# Mutating a nanobody against a leucine-binding protein domain

An aspartate projects from a loop of the target, a leucine-binding protein domain-containing protein from Alphaproteobacteria, and meets an arginine of the starting nanobody. Other acidic residues share its loop, and nearby helices add both charged and nonpolar surface.

Target sequence: MHFRNVPASPSGKIAVLSSNDDFGRDNIKGLKDGLGDAAGNIVAEVTYETSAPTIDSELVKLKFSGAGIFVNFASAKFAAQAIKKAAEIGWKPVHILHGNSQSISAVLKPAGLENARDIITAGYSKDPADAAWKDDPGLKRFSDFMARHMPGEDQDNSYVVYGYNAAQALVDVLKHCGDDLTRASVMRQAEALNGVHLDMLLPDIALTTSPSDHYPIERMQLQKFDGQNWVRFGSGVEGTLDKK

Starting binder: QVQLVESGGGLVQAGGSLRLSCAASGRTFSTYSMGWFRQAPGKEREFVAAIYSVTEYTYYADSVKGRFTISRDNAKNTVYLQMNSLKPEDTAVYYCAARDSGSGKITDPEGYYYWGQGTQVTVSS

In silico complex, binder last:
Amino acid sequence: MHFRNVPASPSGKIAVLSSNDDFGRDNIKGLKDGLGDAAGNIVAEVTYETSAPTIDSELVKLKFSGAGIFVNFASAKFAAQAIKKAAEIGWKPVHILHGNSQSISAVLKPAGLENARDIITAGYSKDPADAAWKDDPGLKRFSDFMARHMPGEDQDNSYVVYGYNAAQALVDVLKHCGDDLTRASVMRQAEALNGVHLDMLLPDIALTTSPSDHYPIERMQLQKFDGQNWVRFGSGVEGTLDKK
Amino acid sequence: QVQLVESGGGLVQAGGSLRLSCAASGRTFSTYSMGWFRQAPGKEREFVAAIYSVTEYTYYADSVKGRFTISRDNAKNTVYLQMNSLKPEDTAVYYCAARDSGSGKITDPEGYYYWGQGTQVTVSS
């Protein structure tokens, strides 16, 4: 992914927030790999400790870097704090949010929905708290499942959505095995997913695998938050994971 | 920001009915899942009913299931609690609340950030 064509303030300077752990380091590596020659535009890399009570000082450092682009790799709790703090200190960069922190109910609402306006993310799952999916049959099936099997659990929880999609994928694999439930048969079917659609995946996202490619999702959808909903834009963004 | 104001409470005989209303102000009312809680004197606040913002699925405490119905009208920024077959045990201050967090259970009051002032419901025997 190249950031050369992203319109920005007078600088194409990038500030990055990440956790001080392997997750954060992998995200930073992926960003630099995707930027290629433009990685030199990263003018600040600020990390936080997951044990920290707040990240207020980290956000101040990021603002004072002079960056017009903010890449937010924080986890849900700290992503919400970062969004809220950026608004409080009047910092209005082009804000790019990691897809793992895009939950309206867990991140954007606690941060304040108006504070999250214009944030950009790339993702592959439907958000059950996003009214864009109100009449979606996949959401209805998900919600019916939750009401029947997990009453009282919060249907807006993004981890529940992930679990539902993962279980649905496993059921698809097992159905294709038929009566042959050997380890070899299960692996063969898991390596042969061919455009499998799941209820809570975005419409243009499907699972595809092969014996040499065990990454079932290689395309994400860009979305921009309008203060209420994630509005999809652009033609999907293809990501290439490190296979080393 | 959401502000919530309950109304419709009062005195009613056992077996009677009341309809509570919760008027909300704010541009984003339709994005919040809503709940009703109640608190009797000397007791902790307890969950009564909830309705999800997008799917409008409902969930009820066992003690009110079949007797109470939660609904919402996003055009009027209002959530309702229709209470039928009222019992003296239903006597409490009833609170409307808007849900902020998607973690845990829909019954957990800590997931609700915005609260109304409450309306008294008294059920006489």

Numbering is sequential along each chain and follows no antibody scheme. Every structure and change in binding here is computed, not measured.

## Tyrosine 57 to arginine

The binder's Tyr57, in CDR2, lies against target helix residues Ser143, Asp144 and Ala147, hydrogen bonding to Asp144. Arginine is predicted to make the binder more potent at binding than the starting design. It keeps those neighbours, hydrogen bonds to Ser143 and forms a salt bridge with Asp144. The charge pairing probably outweighs the loss of a hydrogen bond from binder Tyr52 to target Gln155. This design becomes the running best.

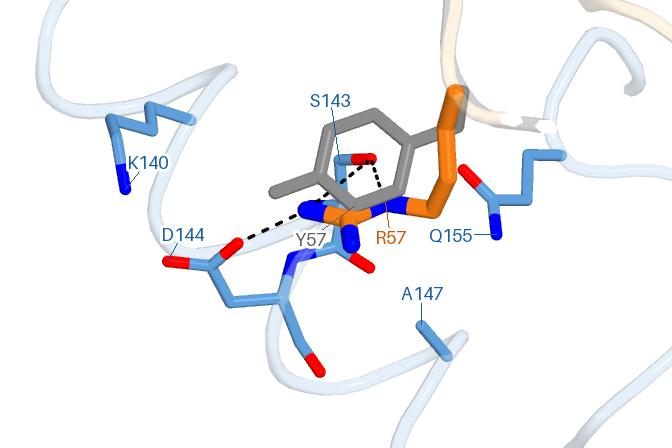
Tyrosine 57 (gray) to arginine (orange), with target Lys140, Ser143, Asp144 and Ala147 in blue. Throughout, dashed lines are the polar contacts of just the one model drawn; a bond that most other predictions lack is treated as absent in the text.

## Glycine 102 to lysine

Gly102, in the binder's CDR3, grazes target Ser105, Ala106, Asp154 and Asn157. In the model, lysine leaves the binder less sticky than the running best. It reaches target Pro110, but that contact may not repay the cost of fitting a long, charged side chain here.

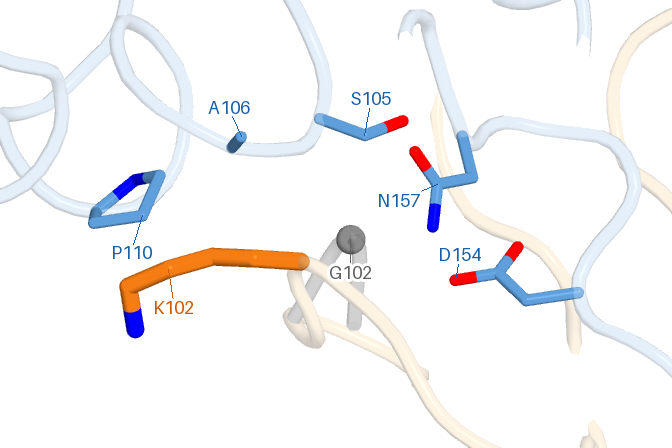
Glycine 102 to lysine, with target Ser105, Ala106, Pro110, Asp154 and Asn157.

## Serine 33 to tyrosine

The binder's Ser33, in CDR1, hydrogen bonds to target Asp156. In the tyrosine variant, the predicted hold on the target is far weaker. No reliable binding arrangement emerges, so I can only suspect that the ring is too large for the space the serine occupies.

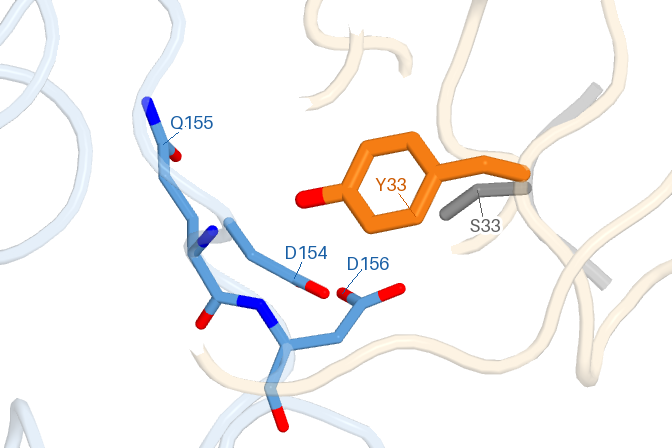
Serine 33 to tyrosine, overlaid on the earlier pose, with target Asp154, Gln155 and Asp156.

## Threonine 55 to proline

Thr55, in the binder's CDR2, rests against target Leu139 and Ser143. When you put proline here, predicted affinity falls sharply, and the binder's placement becomes uncertain. Proline restricts the backbone and removes its amide hydrogen, which may distort the loop where it meets the helix.

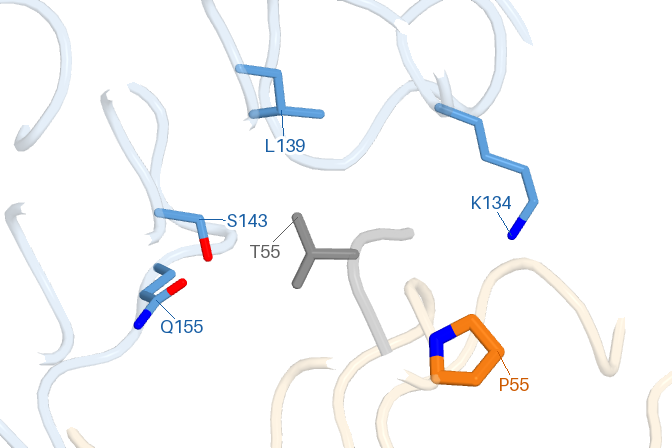
Threonine 55 to proline, overlaid on the earlier pose, with target Lys134, Leu139 and Ser143.

## Isoleucine 106 to glutamine

The binder's Ile106, in CDR3, sits against target Gly152, and their backbones share a hydrogen bond. Glutamine is expected to make the binder far less potent at binding than the running best. There is no trustworthy complex to inspect. Glutamine could make the same backbone bond, so isoleucine's side chain probably helps position this stretch.

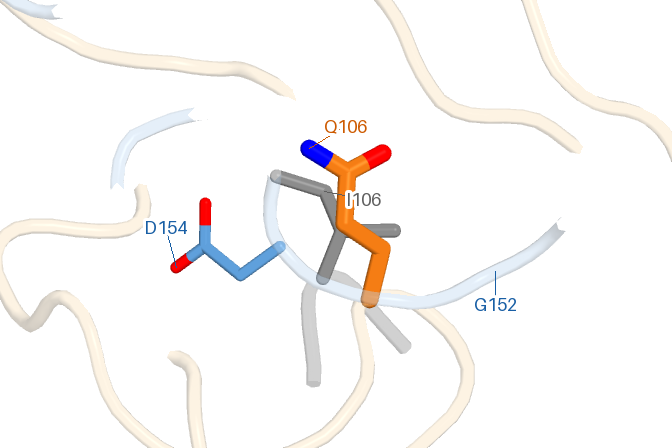
Isoleucine 106 to glutamine, with target Gly152 and Asp154.

## Tyrosine 32 to glutamine

Tyr32, in the binder's CDR1, leans on target Lys109. Glutamine renders the modelled binder less sticky. It finds no lasting partner, although binder Val54 gains contact with target Pro128 and binder Ser103 with target Asp154. The ring likely offers the lysine a broad surface that glutamine cannot replace.

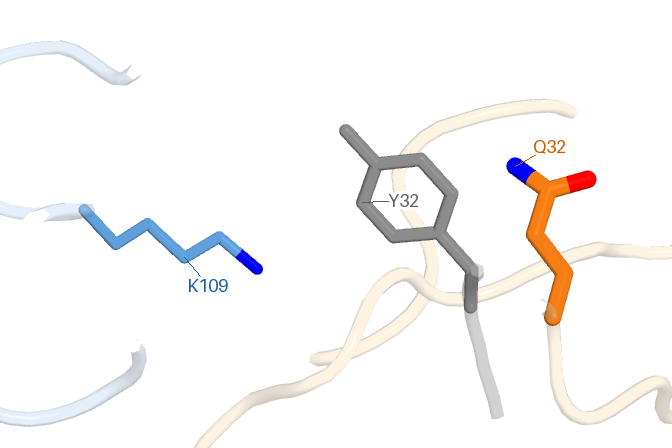
Tyrosine 32 to glutamine, with target Lys109.

## Serine 53 to lysine

The binder's Ser53, in CDR2, only brushes target Asp156. In the lysine variant, the computed hold is weaker. Salt bridges form from the new lysine to Asp156 and from binder Asp100 to target Lys109, but the two lysines also come close. Their repulsion, perhaps with crowding, may outweigh the gains.

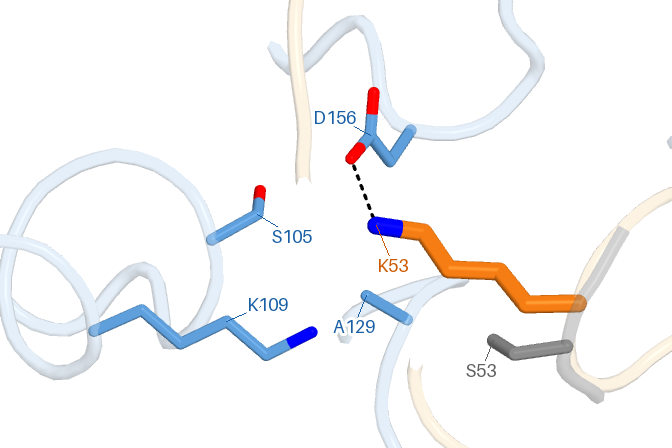
Serine 53 to lysine, with target Lys109 and Asp156.

## Arginine 57 to proline

The binder's Arg57 engages target Ser143 and Ala147 and pairs with Asp144. Put proline in its place and predicted affinity drops steeply. The model cannot settle on a complex. Proline can supply neither the salt bridge nor side-chain hydrogen bonds, and it may also bend CDR2.

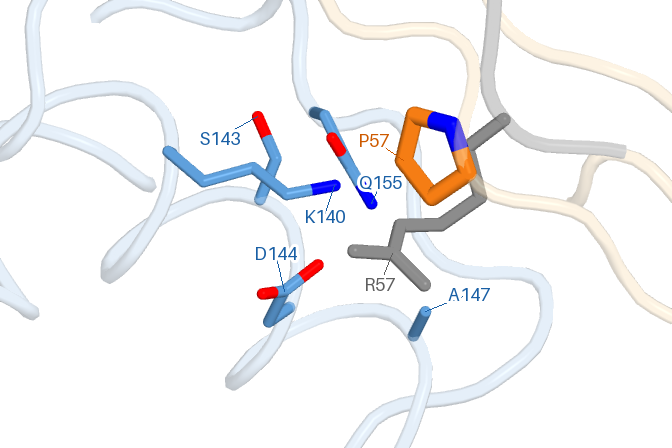
Arginine 57 to proline, with target Ser143, Asp144 and Ala147.

## Arginine 99 to serine

Arg99, in the binder's CDR3, forms a salt bridge with the target's projecting aspartate, Asp154. Serine is predicted to make binding less potent than in the running best. It merely skims target Lys109. Binder Ile106 now touches Asp154 and binder Tyr52 regains its bond to target Gln155, but these apparently cannot replace the charge pair.

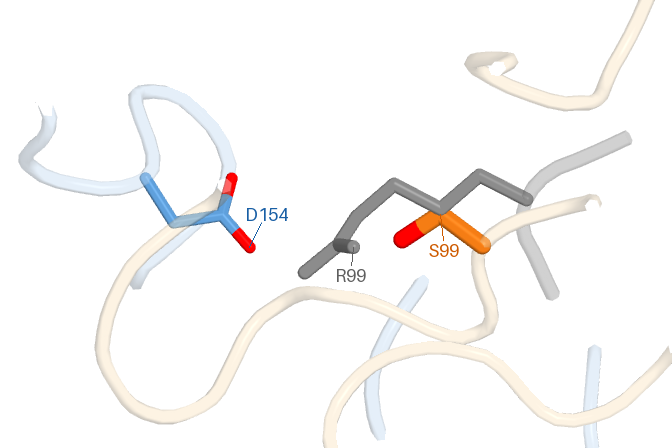
Arginine 99 to serine, with target Asp154.

## Isoleucine 106 to threonine

Threonine keeps the branching of binder Ile106, which contacts target Gly152, but is smaller and polar. The modelled binder is far less sticky and cannot be placed with confidence. Taken with glutamine, this suggests that the position needs hydrophobic bulk.

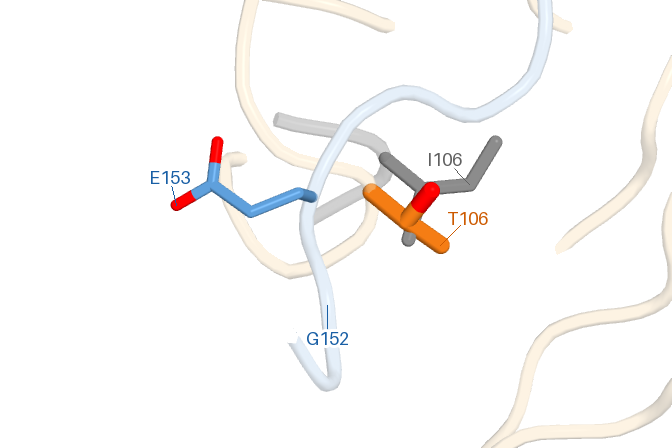
Isoleucine 106 to threonine, with target Gly152 and Glu153.

## Serine 101 to arginine

The binder's Ser101, in CDR3, makes glancing contact with target Ser105 and Asp154. With arginine, the predicted grip is weaker. It forms a salt bridge with target Asp127 and touches Ala129, while other CDR3 residues gain bonds to target Glu153 and Asp154. However, binder Thr31 loses its backbone hydrogen bond to target Lys109, so accommodating arginine may shift the binder unfavorably.

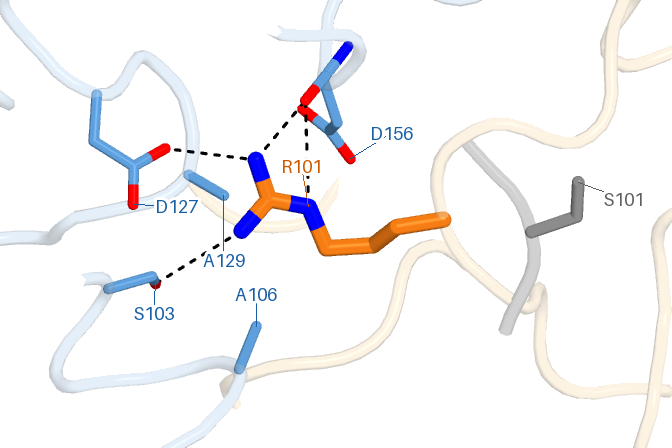
Serine 101 to arginine, the old binder overlaid on the new pose, with target Asp127 and Ala129.

## Glycine 102 to alanine

Binder Gly102 lies just within reach of target Ser105, Ala106, Asp154 and Asn157. When you put alanine here, predicted affinity holds about level. Alanine touches target Ser105 and Asp156 and makes a backbone hydrogen bond to Asn157, while binder Arg27 comes near the like-charged target Arg117. There seems to be room for a methyl group, but the running best keeps glycine.

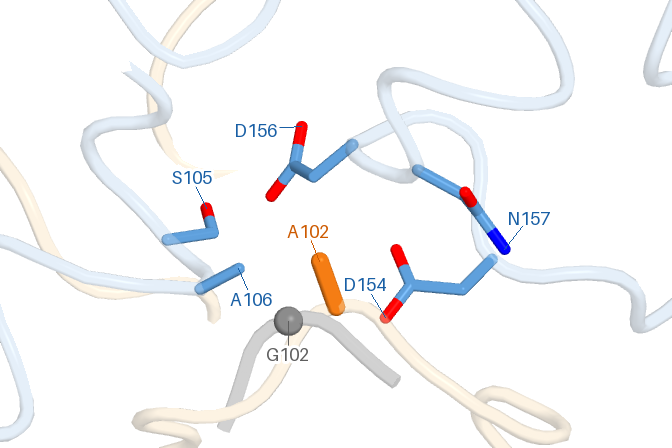
Glycine 102 to alanine, with target Ser105, Asp156 and Asn157.

## Arginine 27 to lysine

Arg27, in the binder's CDR1, has no consistent contact with the target. Lysine is predicted to make the binder more potent at binding than the running best. It has no steady partner either, and binder Lys105 loses contact with target Glu153, so the contacts do not explain the gain. The mutation is carried forward alongside Arg57.

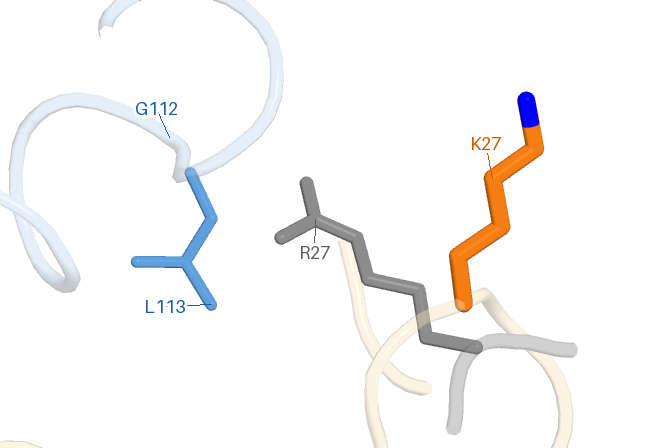
Arginine 27 to lysine, with target Gly112 and Leu113.

## Aspartate 100 to serine

The binder's Asp100, in CDR3, lies against target Lys109. In the model, serine makes the binder stickier, though it only grazes target Ser105, Lys109 and Pro110. Binder Thr31 trades target Leu113 for Gln228, and binder Tyr52 recovers its hydrogen bond to the backbone of target Gln155. Removing a negative charge near an acidic site may let the loops settle better. Ser100 joins the running best.

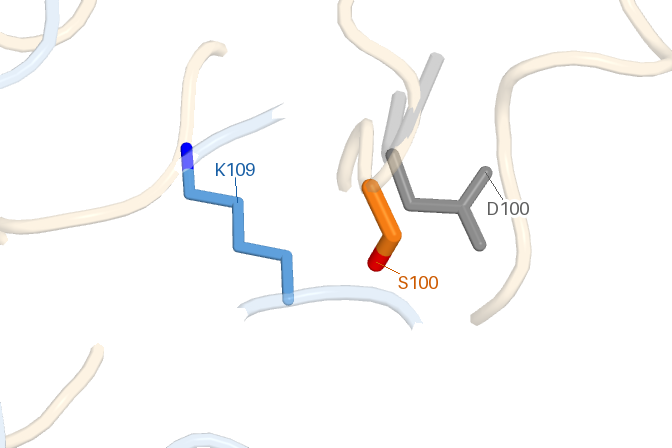
Aspartate 100 to serine, with target Lys109.

## Arginine 57 to leucine

Binder Arg57 hydrogen bonds to target Ser143, touches Ala147 and pairs with Asp144. In the leucine variant, the computed hold is far weaker. Leucine retains only a contact with Ser143. With tyrosine and proline, this suggests that the helix rewards a long side chain that can bond to Asp144, preferably through positive charge.

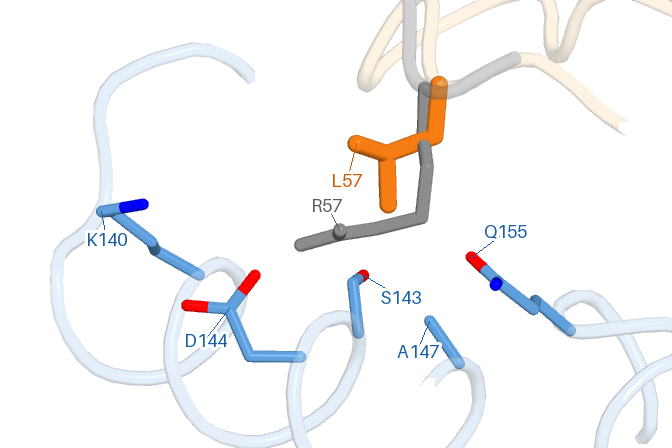
Arginine 57 to leucine, with target Ser143, Asp144 and Ala147.

## Tyrosine 52 to asparagine

Tyr52, in the binder's CDR2, rests on target Gln155 and hydrogen bonds to the backbones of Glu153 and Gln155. Put asparagine here and predicted affinity falls a long way. It bonds to target Asp154 instead, and binder Arg57, Tyr59 and Ile106 lose packing against target Ser143, Pro151 and Gly152, respectively. The tyrosine probably seats a wider part of the interface.

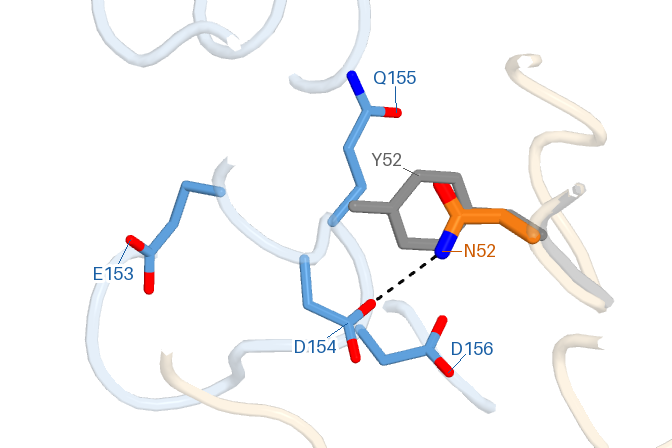
Tyrosine 52 to asparagine, with target Glu153, Asp154, Gln155 and Asp156.

## Lysine 105 to phenylalanine

The binder's Lys105, in CDR3, touches target Gly152. Phenylalanine is expected to leave binding about as potent as in the running best. The ring contacts target Gly152 and Glu153, so charge seems dispensable here. The running best keeps lysine.

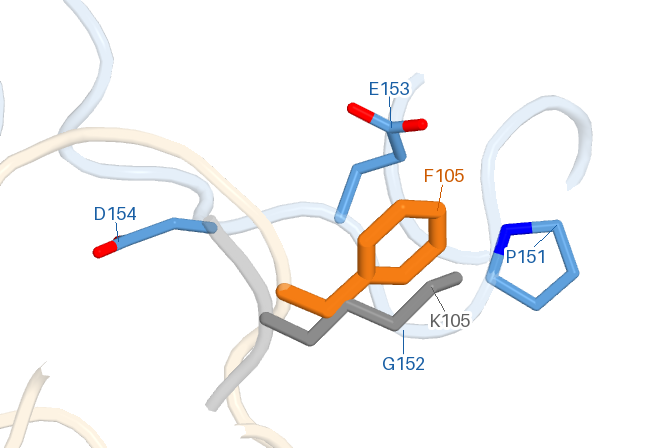
Lysine 105 to phenylalanine, with target Gly152 and Glu153.

## What the target asks of a binder

The best design overall combines tyrosine 57 to arginine, arginine 27 to lysine and aspartate 100 to serine. It is predicted to bind far better than the start, with moderate confidence in the modelled interface.

Final binder: QVQLVESGGGLVQAGGSLRLSCAASGKTFSTYSMGWFRQAPGKEREFVAAIYSVTERTYYADSVKGRFTISRDNAKNTVYLQMNSLKPEDTAVYYCAARSSGSGKITDPEGYYYWGQGTQVTVSS

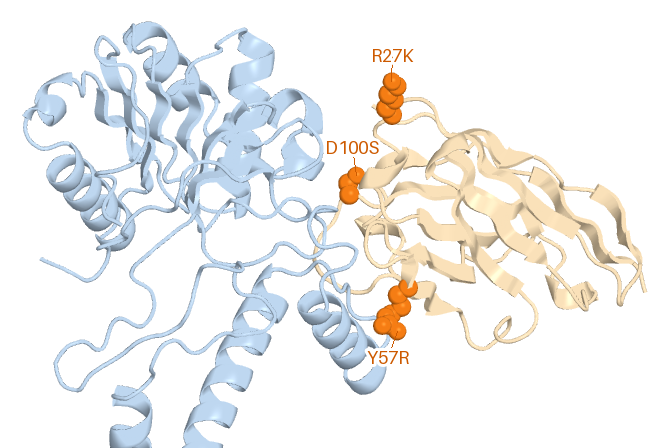
The final complex, with the target pale blue, the binder pale orange and the mutated side chains as orange spheres.

The predictions favor positive charge placed precisely, with binder Arg57 against target Asp144 and binder Arg99 against target Asp154. Along the target loop from Gly152 to Asp156, they favor a binder with tyrosine at 52 to bond to the backbone, hydrophobic isoleucine at 106 and a small serine at 33. Near target Lys109, they prefer an aromatic ring at binder position 32 and neutral serine over aspartate at 100. Binder position 102 does best small, 105 accepts lysine or phenylalanine, and 27 prefers lysine to arginine for no evident reason.

The predictions argue against proline at binder positions 55 and 57, leucine at 57, and polar replacements at 106. They also discourage adding positive charge simply because the site is acidic: long basic side chains at binder positions 53, 101 and 102 all weaken predicted binding, even where they form a new salt bridge.